The target was a GyrI-like small molecule binding domain-containing protein from Actinoplanes.

Target sequence, possibly a single domain of the protein: MPLVSSSLIDLRPSHGTFTLRDVDADAGVGASKAIKRAWEEVAASTGYEVWVVRAQDMLLVAVEVQTWDSVPDEPPSGTDWLGPVILPLRCATGDLILSDDARCLDDIVAPAGPGNYTVQVFYAGREEAVAAYQAIAETIGKLPVPKAIAYIDENLRGVERYLLRLYPGRPGREP

The site had two parts. One was a stretch of helix and loop from I140 to I149, offering nonpolar side chains and exposed backbone. The other was a more polar group of loop residues, R12, S14, H15, D57 and D101, together with the nonpolar M58.

The starting design, a 75-residue minibinder: MRKVLEELEKEYGNKEYTLDIQLKIKNTLSASASEKNAIKVKKFLYKYLGKISLQETLSKLYELVDEIEEEIKNQ

Here is the predicted structure of the unmutated complex.
């Protein structure tokens, strides 16, 4: 039951969300209820697009996407992971995209090809990221925008973090 | 939204483009808009974050706001 792949990206989601979907899924269509639920639960799915809502909008968020041949048999390392939120994802082609408005990982391959998958969404550092920004907000706010952004990107990236684990089968069912 | 943008330009147009000013523009202009149109404002501002001057930011925002208000007028 091994890990098949792992990819990491830093994102600053401009609308406060990032998504995981199959390349043939209609991006963003009919998503309003899923987005509202993700505000409450961190993540939600339309069935063909997983939505994750970040806790703050200034600091770079670290996102890892792992693919597994089957349900992972160990929790992720680290004592501060919360979740998981367990969600369905239909993958029509097996070629997946994790993205926000500006950046993407577009080389994620669903390990069993087209089919129904489960995504576990773990999250950490959401409250810590809000607090870290608040602690410097007055000082950083007085800087020219390029200097302010350089400071937070060098010192506070990855305080808020997410781990998405993808494996075959629908949630709560054997593959 | 245009009136709000004109007031923001009057207040801040001659000042150094600090992060506080960027956030004030974002929050004030977004509050004057529907949820859908506030999203467009936020996406634009984050696209150019730290990359363009305050005057170029205002110019591009006028273009965006004019598009939004023309769309509303035609519905």
């Amino acid at each position: 039951m091994p890990l098949v792949s792992s990819s990491l990206i830093d994102l600053r989601p401009s609308h406060g969300t990032f998504t995981l979907r199959d390349v043939d899924a209609d991006a963003g269509v009919g998503a309003s209820k899923a987005i509202k639920r993700a505000w409450e639960e961190v993540a939600a799915s339309t069935g063909y697009e997983v939505w994750v809502v970040r806790a703050q909008d200034m600091l770079l968020v670290a996102v890892e996407v792992q693919t597994w041949d089957s349900v992972p048999d160990e929790p992720p390392s680290g004592t501060d992971w919360l979740g998981p939120v367990i969600l369905p994802l239909r993958c029509a082609t097996g070629d997946l995209i994790l993205s926000d408005d500006a950046r993407c990982l577009d080389d994620i391959v669903a390990p069993a090809g087209p089919g129904n998958y489960t995504v576990q969404v773990f999250y950490a550092g959401r409250e810590e990221a809000v607090a870290a920004y608040q602690a410097i907000a007055e000082t950083i706010g007085k800087l020219p925008v390029p200097k302010a952004i350089a400071y937070i990107d060098e010192n506070l990236r990855g305080v808020e973090r997410y781990l998405l684990r993808l494996y075959p089968g629908r949630p709560g069912r054997e593959p | 939204m245009r009136k709000v943008l004109e007031e923001l330009e009057k207040e801040y147009g001659n000042k150094e483009y600090t992060l506080d000013i960027q956030l004030k523009i974002k929050n004030t202009l977004s509050a004057s808009a529907s949820e859908k149109n506030a999203i467009k404002v936020k996406k634009f501002l984050y696209k150019y974050l730290g990359k363009i001057s305050l005057q170029e930011t205002l110019s591009k925002l006028y273009e965006l706001v004019d598009e939004i208000e023309e769309e509303i007028k035609n519905q």

All structures and binding outcomes here were computed from models of the complex, and none was measured.

Binder residues Y17 to D20 lay along the first part of the site, making backbone hydrogen bonds with target G141, L143 and V145. Binder K26, I39, K43 and Y46 faced the second. Each round made substitutions in the current lead, the best design up to that point, and was judged against it.

## Round 1: E35L

E35L placed leucine in the binder's third helix, replacing a glutamate with no steady target contact. When it was introduced, predicted binding declined sharply. The variant could not be placed on the target with confidence, and no lost contact explained why.

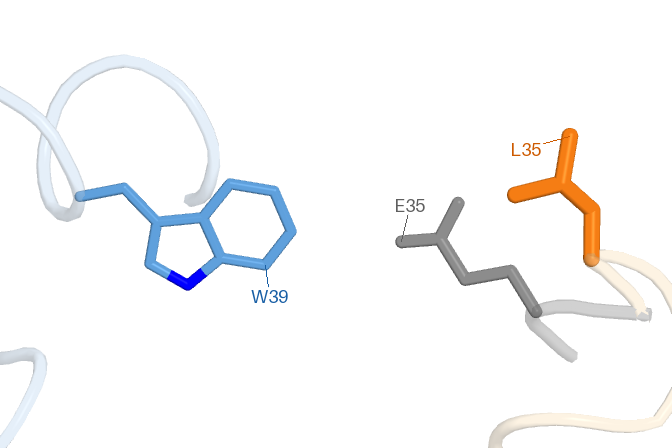
E35L near target W39, overlaid on the lead's pose, with the old side chain gray, the new one orange and the target blue. Here and below, any dashes link polar atoms that lie close in one sampled model; only those that persist from model to model count as bonds in the text.

## Round 2: T18Y, E35Y and I39T

T18Y changed a binder loop residue that rested against target K142 and L143, I39T changed one touching target H15, and E35Y replaced the unengaged glutamate. With these swapped in, the design ended up a far weaker binder in the prediction. Its position on the target was uncertain, and the loss could not be assigned to any one substitution.

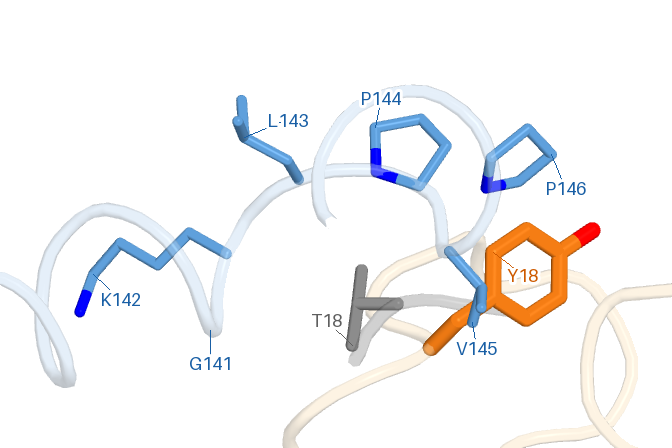
T18Y overlaid on the lead's pose, beside target residues G141 to P146.

## Round 3: E35D

E35D kept the charge of binder E35, which had no regular partner on the target, but shortened it by one carbon. Owing to this substitution, the modeled complex weakened greatly. No reliable arrangement emerged. Negative charge alone was apparently insufficient here, though the contacts did not reveal what glutamate supplied.

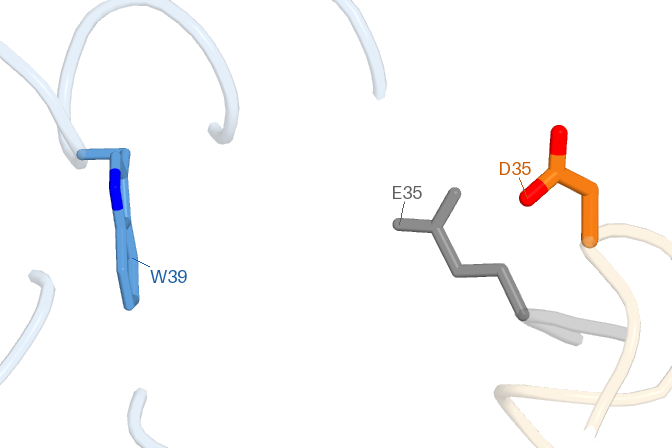
E35D shown with target W39.

## Round 4: E16Y, D20S and Y46R

The binder received E16Y, D20S and Y46R together. E16 had grazed target P144, D20 had shared a backbone hydrogen bond with target G141, and Y46 had lain against target R12, S14 and D57, hydrogen bonding to the last. Following these substitutions, the binder was predicted to bind much more weakly. It had no dependable placement. Arginine near target R12 may have been repelled, but this round did not separate the three effects.

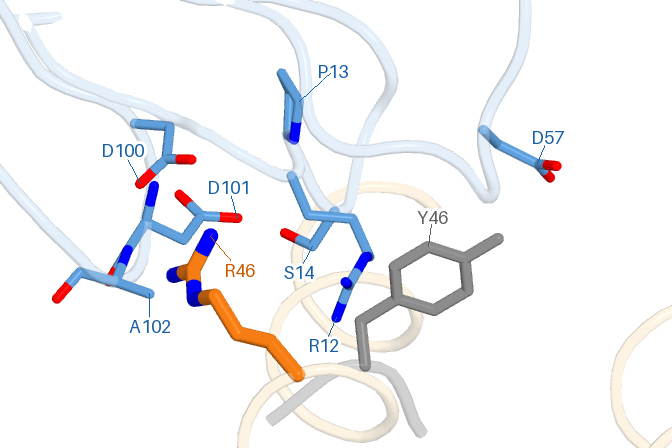
Y46R overlaid on the lead's pose, among target residues including R12, S14, D57 and D101.

## Round 5: I39E

I39E put a carboxylate in the binder's third helix, where isoleucine had leaned on target H15. If this substitution was made, binding was expected to be far poorer. The models gave no trustworthy complex. A plausible reading was that the histidine ring favored a nonpolar neighbor over a charged group that is costly to remove from water.

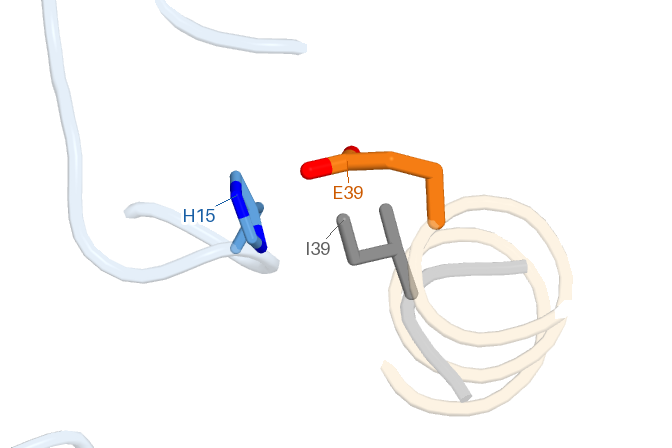
I39E overlaid on the lead's pose, next to target H15.

## Round 6: Y46K

Y46K removed the binder's ring from target R12, S14 and D57, along with its hydrogen bonds to the side chain and backbone of D57. For predicted binding, the substitution was strongly detrimental. No convincing bound position was found. Lysine could in principle have paired with the aspartate, but it probably made a poor replacement for a flat ring and brought like charge near target R12.

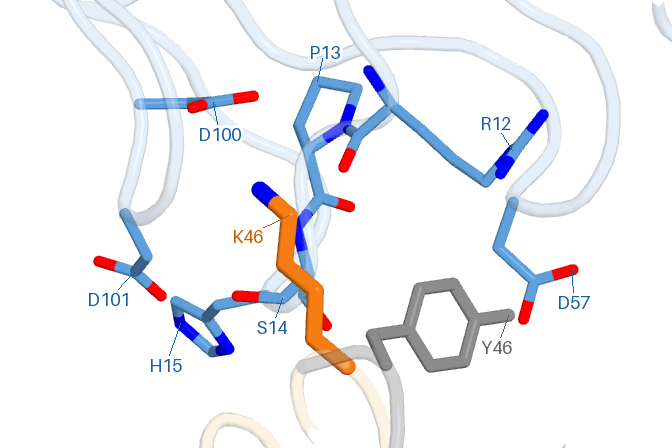
Y46K overlaid on the lead's pose, with target R12, S14, H15 and D57 among its neighbors.

## Round 7: Y46R

Y46R, now made alone, replaced the same binder tyrosine beside target R12, S14 and D57. When arginine was introduced into the current lead, computed binding fell steeply. The binder's placement was again in doubt, so this substitution sufficed for a loss like that of round 4. Two basic residues had now fared alike, suggesting that nearby target aspartates did not make this a good place for positive charge.

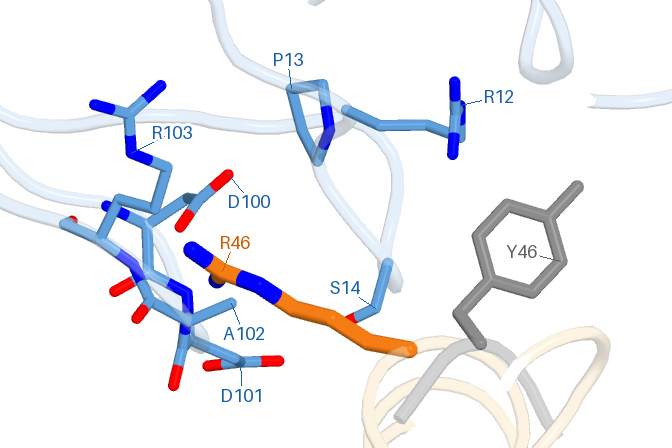
Y46R overlaid on the lead's pose, near target R12 to S14 and D100 to R103.

## Round 8: K43S

K43S shortened a lysine in the binder's third helix that had lain against target D101 and formed a salt bridge with it. Swapping in serine left a much weaker predicted binder. No new contacts could be read with confidence. Serine is short and uncharged, so loss of the ion pair was the likely cause.

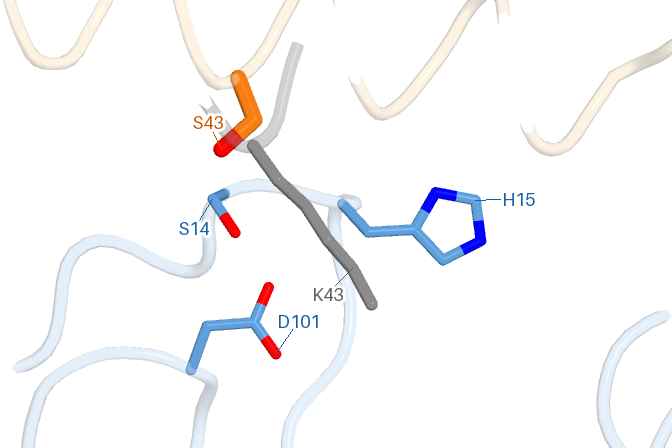
K43S overlaid on the lead's pose, with target S14, H15 and D101.

## Round 9: E35S, I39M and K43R

E35S, I39M and K43R altered one face of the binder's third helix, where E35 had lacked a steady partner, I39 had touched target H15 and K43 had paired with target D101. Owing to the three together, the predicted complex weakened severely. Its geometry was unresolved, although position 39 stayed nonpolar and 43 stayed positive. Earlier rounds made the loss of E35 a suspect, without clearing the others. The starting design remained the current lead.

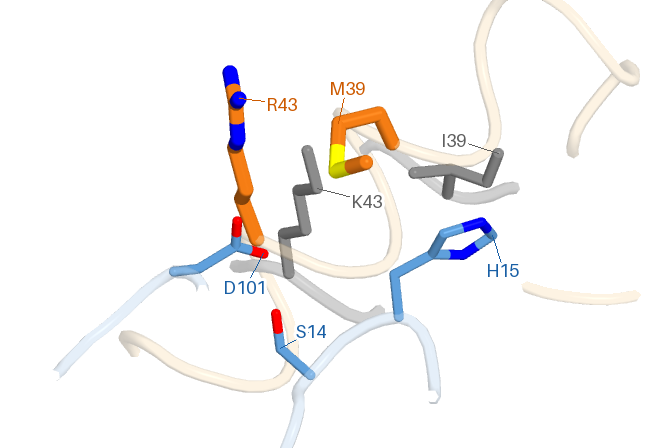
K43R and I39M overlaid on the lead's pose, facing target S14, H15 and D101.

## Round 10: K26M, Y46F and S59K

K26M removed a salt bridge from the binder's second helix to target D57, and Y46F removed the hydroxyl able to hydrogen bond to that same aspartate. S59K changed a fourth-helix residue with no lasting target contact. Following these substitutions, the binder was predicted to bind more strongly, and all three were carried forward.

Binder F46 rested against target S14 and D57, neither M26 nor K59 steadily touched the target, and binder L49 lost contact with target V145. The ring at 46 thus seemed more important than its hydrogen bonds, though no single substitution could be credited with the gain.

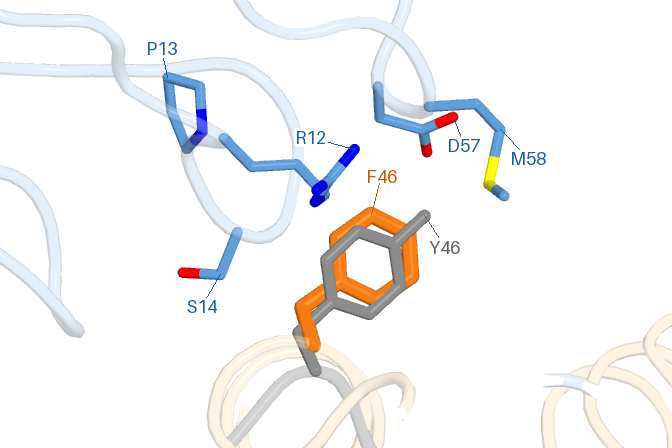
Y46F with target R12, P13, S14, D57 and M58.

## Round 11: Q22F

Q22F placed an aromatic ring in the binder's second helix, where glutamine had only brushed target V145. With this substitution made, binding was expected to be better, and the variant became the current lead. The phenylalanine also only brushed V145, but binder L49 regained its contact with that residue. The ring may have consolidated the nonpolar surface presented to this part of the target.

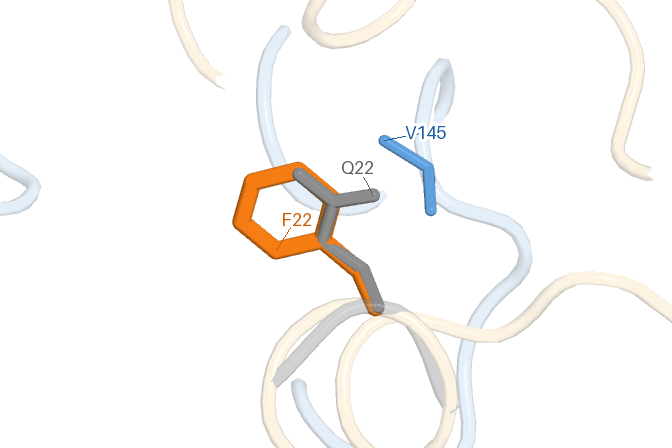
Q22F beside target V145.

## Round 12: V41I

V41I added one carbon to a residue in the binder's third helix that made no sustained contact with the target. For predicted binding, it was about neutral, and it was not kept. Isoleucine found no partner either, as suited a conservative change outside the contact surface.

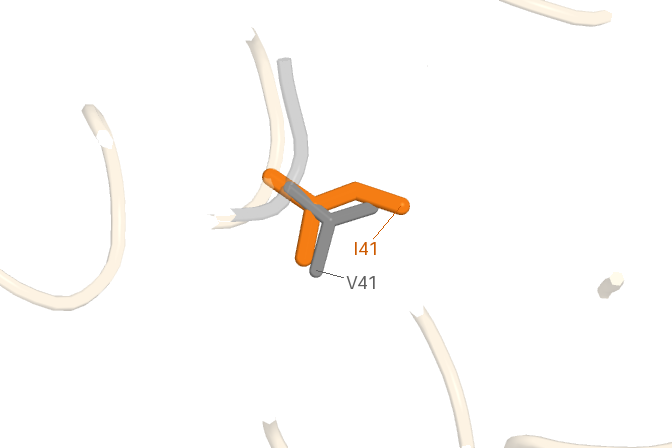
V41I, with no target residue close enough to be drawn.

## Round 13: Y17D, F22M and F46S

Y17D changed a binder loop residue that lay against target V145 and shared a backbone hydrogen bond with it. F22M replaced the ring skimming that valine, and F46S replaced the ring that, in the current lead, met target R12, S14 and M58. When all three were introduced, modeled binding declined drastically. The variant had no credible docked position and was set aside. Removing three aromatic side chains probably cost much packing surface, but their separate shares were unknown.

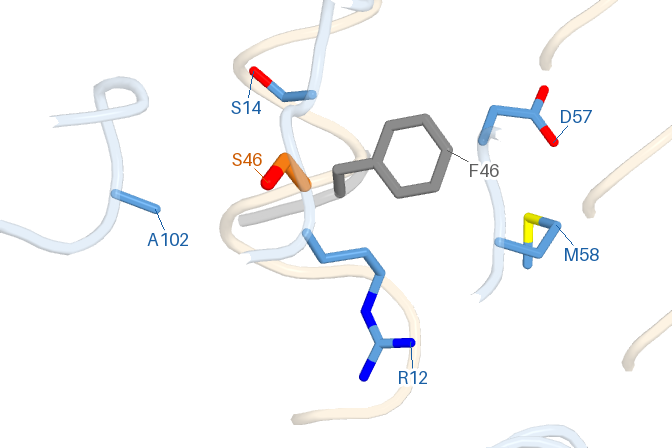
F46S overlaid on the lead's pose, with target R12, S14, D57, M58 and A102.

## Round 14: F46L

F46L kept binder position 46 nonpolar but removed the ring contacting target R12, S14 and M58. With leucine swapped in, the design ended up a weaker predicted binder, so phenylalanine stayed. Leucine held only target S14. Elsewhere, binder L23 gained contact with target M58, while binder L49 lost contact with target R12. Nonpolar character alone appeared insufficient, perhaps because it took a broad ring to span these loops.

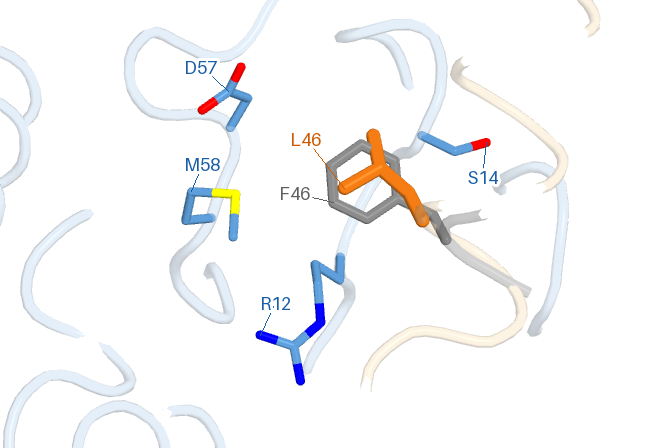
F46L with target R12, S14, D57 and M58.

## Round 15: M26R

M26R returned a positive charge to binder position 26, where methionine had made no steady target contact. Owing to this substitution, the computed complex strengthened, and the variant became the current lead. Arginine formed a salt bridge with target D57, as the original lysine had, and this was the likely source of the gain. Round 10 may therefore have succeeded despite losing that bridge, although lysine and arginine were never compared directly.

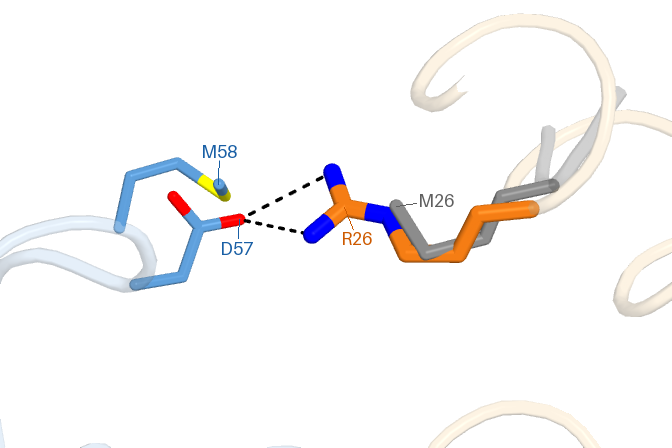
M26R with target D57 and M58.

## Round 16: G50F

G50F added a large side chain to a binder loop where glycine had lightly touched target V145 and P146. Following this substitution, the binder was predicted to bind more weakly, and glycine was retained. The ring did settle against target P146 and I149, so the contacts did not explain the decline. The loop may have needed a backbone shape that glycine adopts more easily.

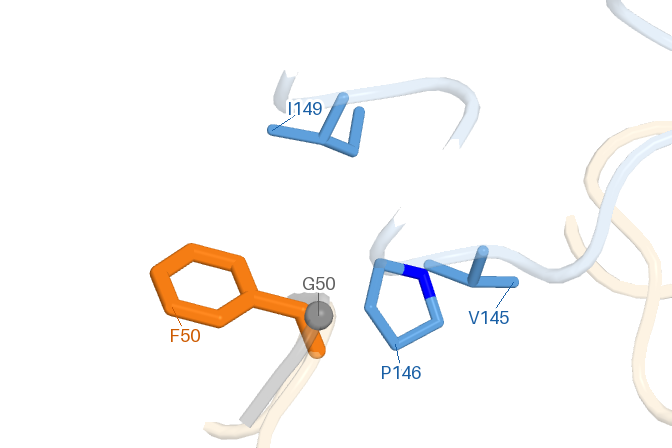
G50F with target V145, P146 and I149.

## The resulting design

The best design overall came from round 15. It carried Q22F, K26R, Y46F and S59K relative to the start, was predicted to bind far better, and had a confidently modeled interface.

Final sequence: MRKVLEELEKEYGNKEYTLDIFLKIRNTLSASASEKNAIKVKKFLFKYLGKISLQETLKKLYELVDEIEEEIKNQ

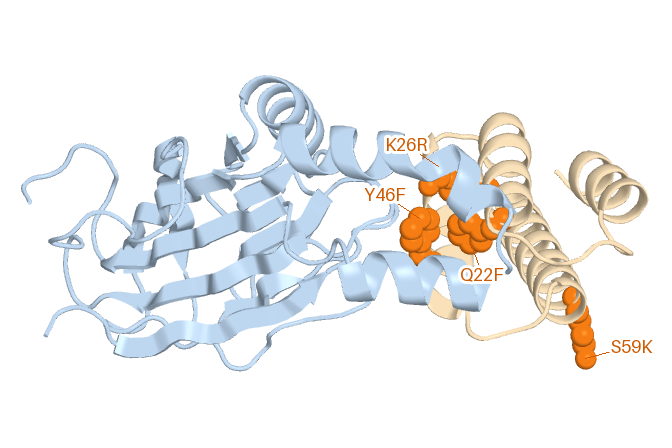
The whole final complex, with the target pale blue, the binder pale orange and side chains that differ from the start as orange spheres.

## What the target favored

Along the target's I140 to I149 stretch, the favored models combined backbone pairing with nonpolar packing. Binder residues 17 to 20 supplied the hydrogen bonds, with L19 against target I140, G141 and A148, while binder L49 reached target R12, V145 and I149. These positions were never tested singly. Phenylalanine was preferred to glutamine at binder position 22 and touched target M58 in the final model.

At the polar loops, the predictions favored an aromatic ring at binder position 46, isoleucine at 39 against target H15, and two salt bridges, from binder R26 to target D57 and from binder K43 to target D101. Binder K42 added contact with target S14 and H15. The predictions argued against a basic residue or leucine at binder position 46, glutamate at 39, serine at 43 and a bulky ring at 50. They also favored leaving binder E35 alone, even though it made no steady contact with the target.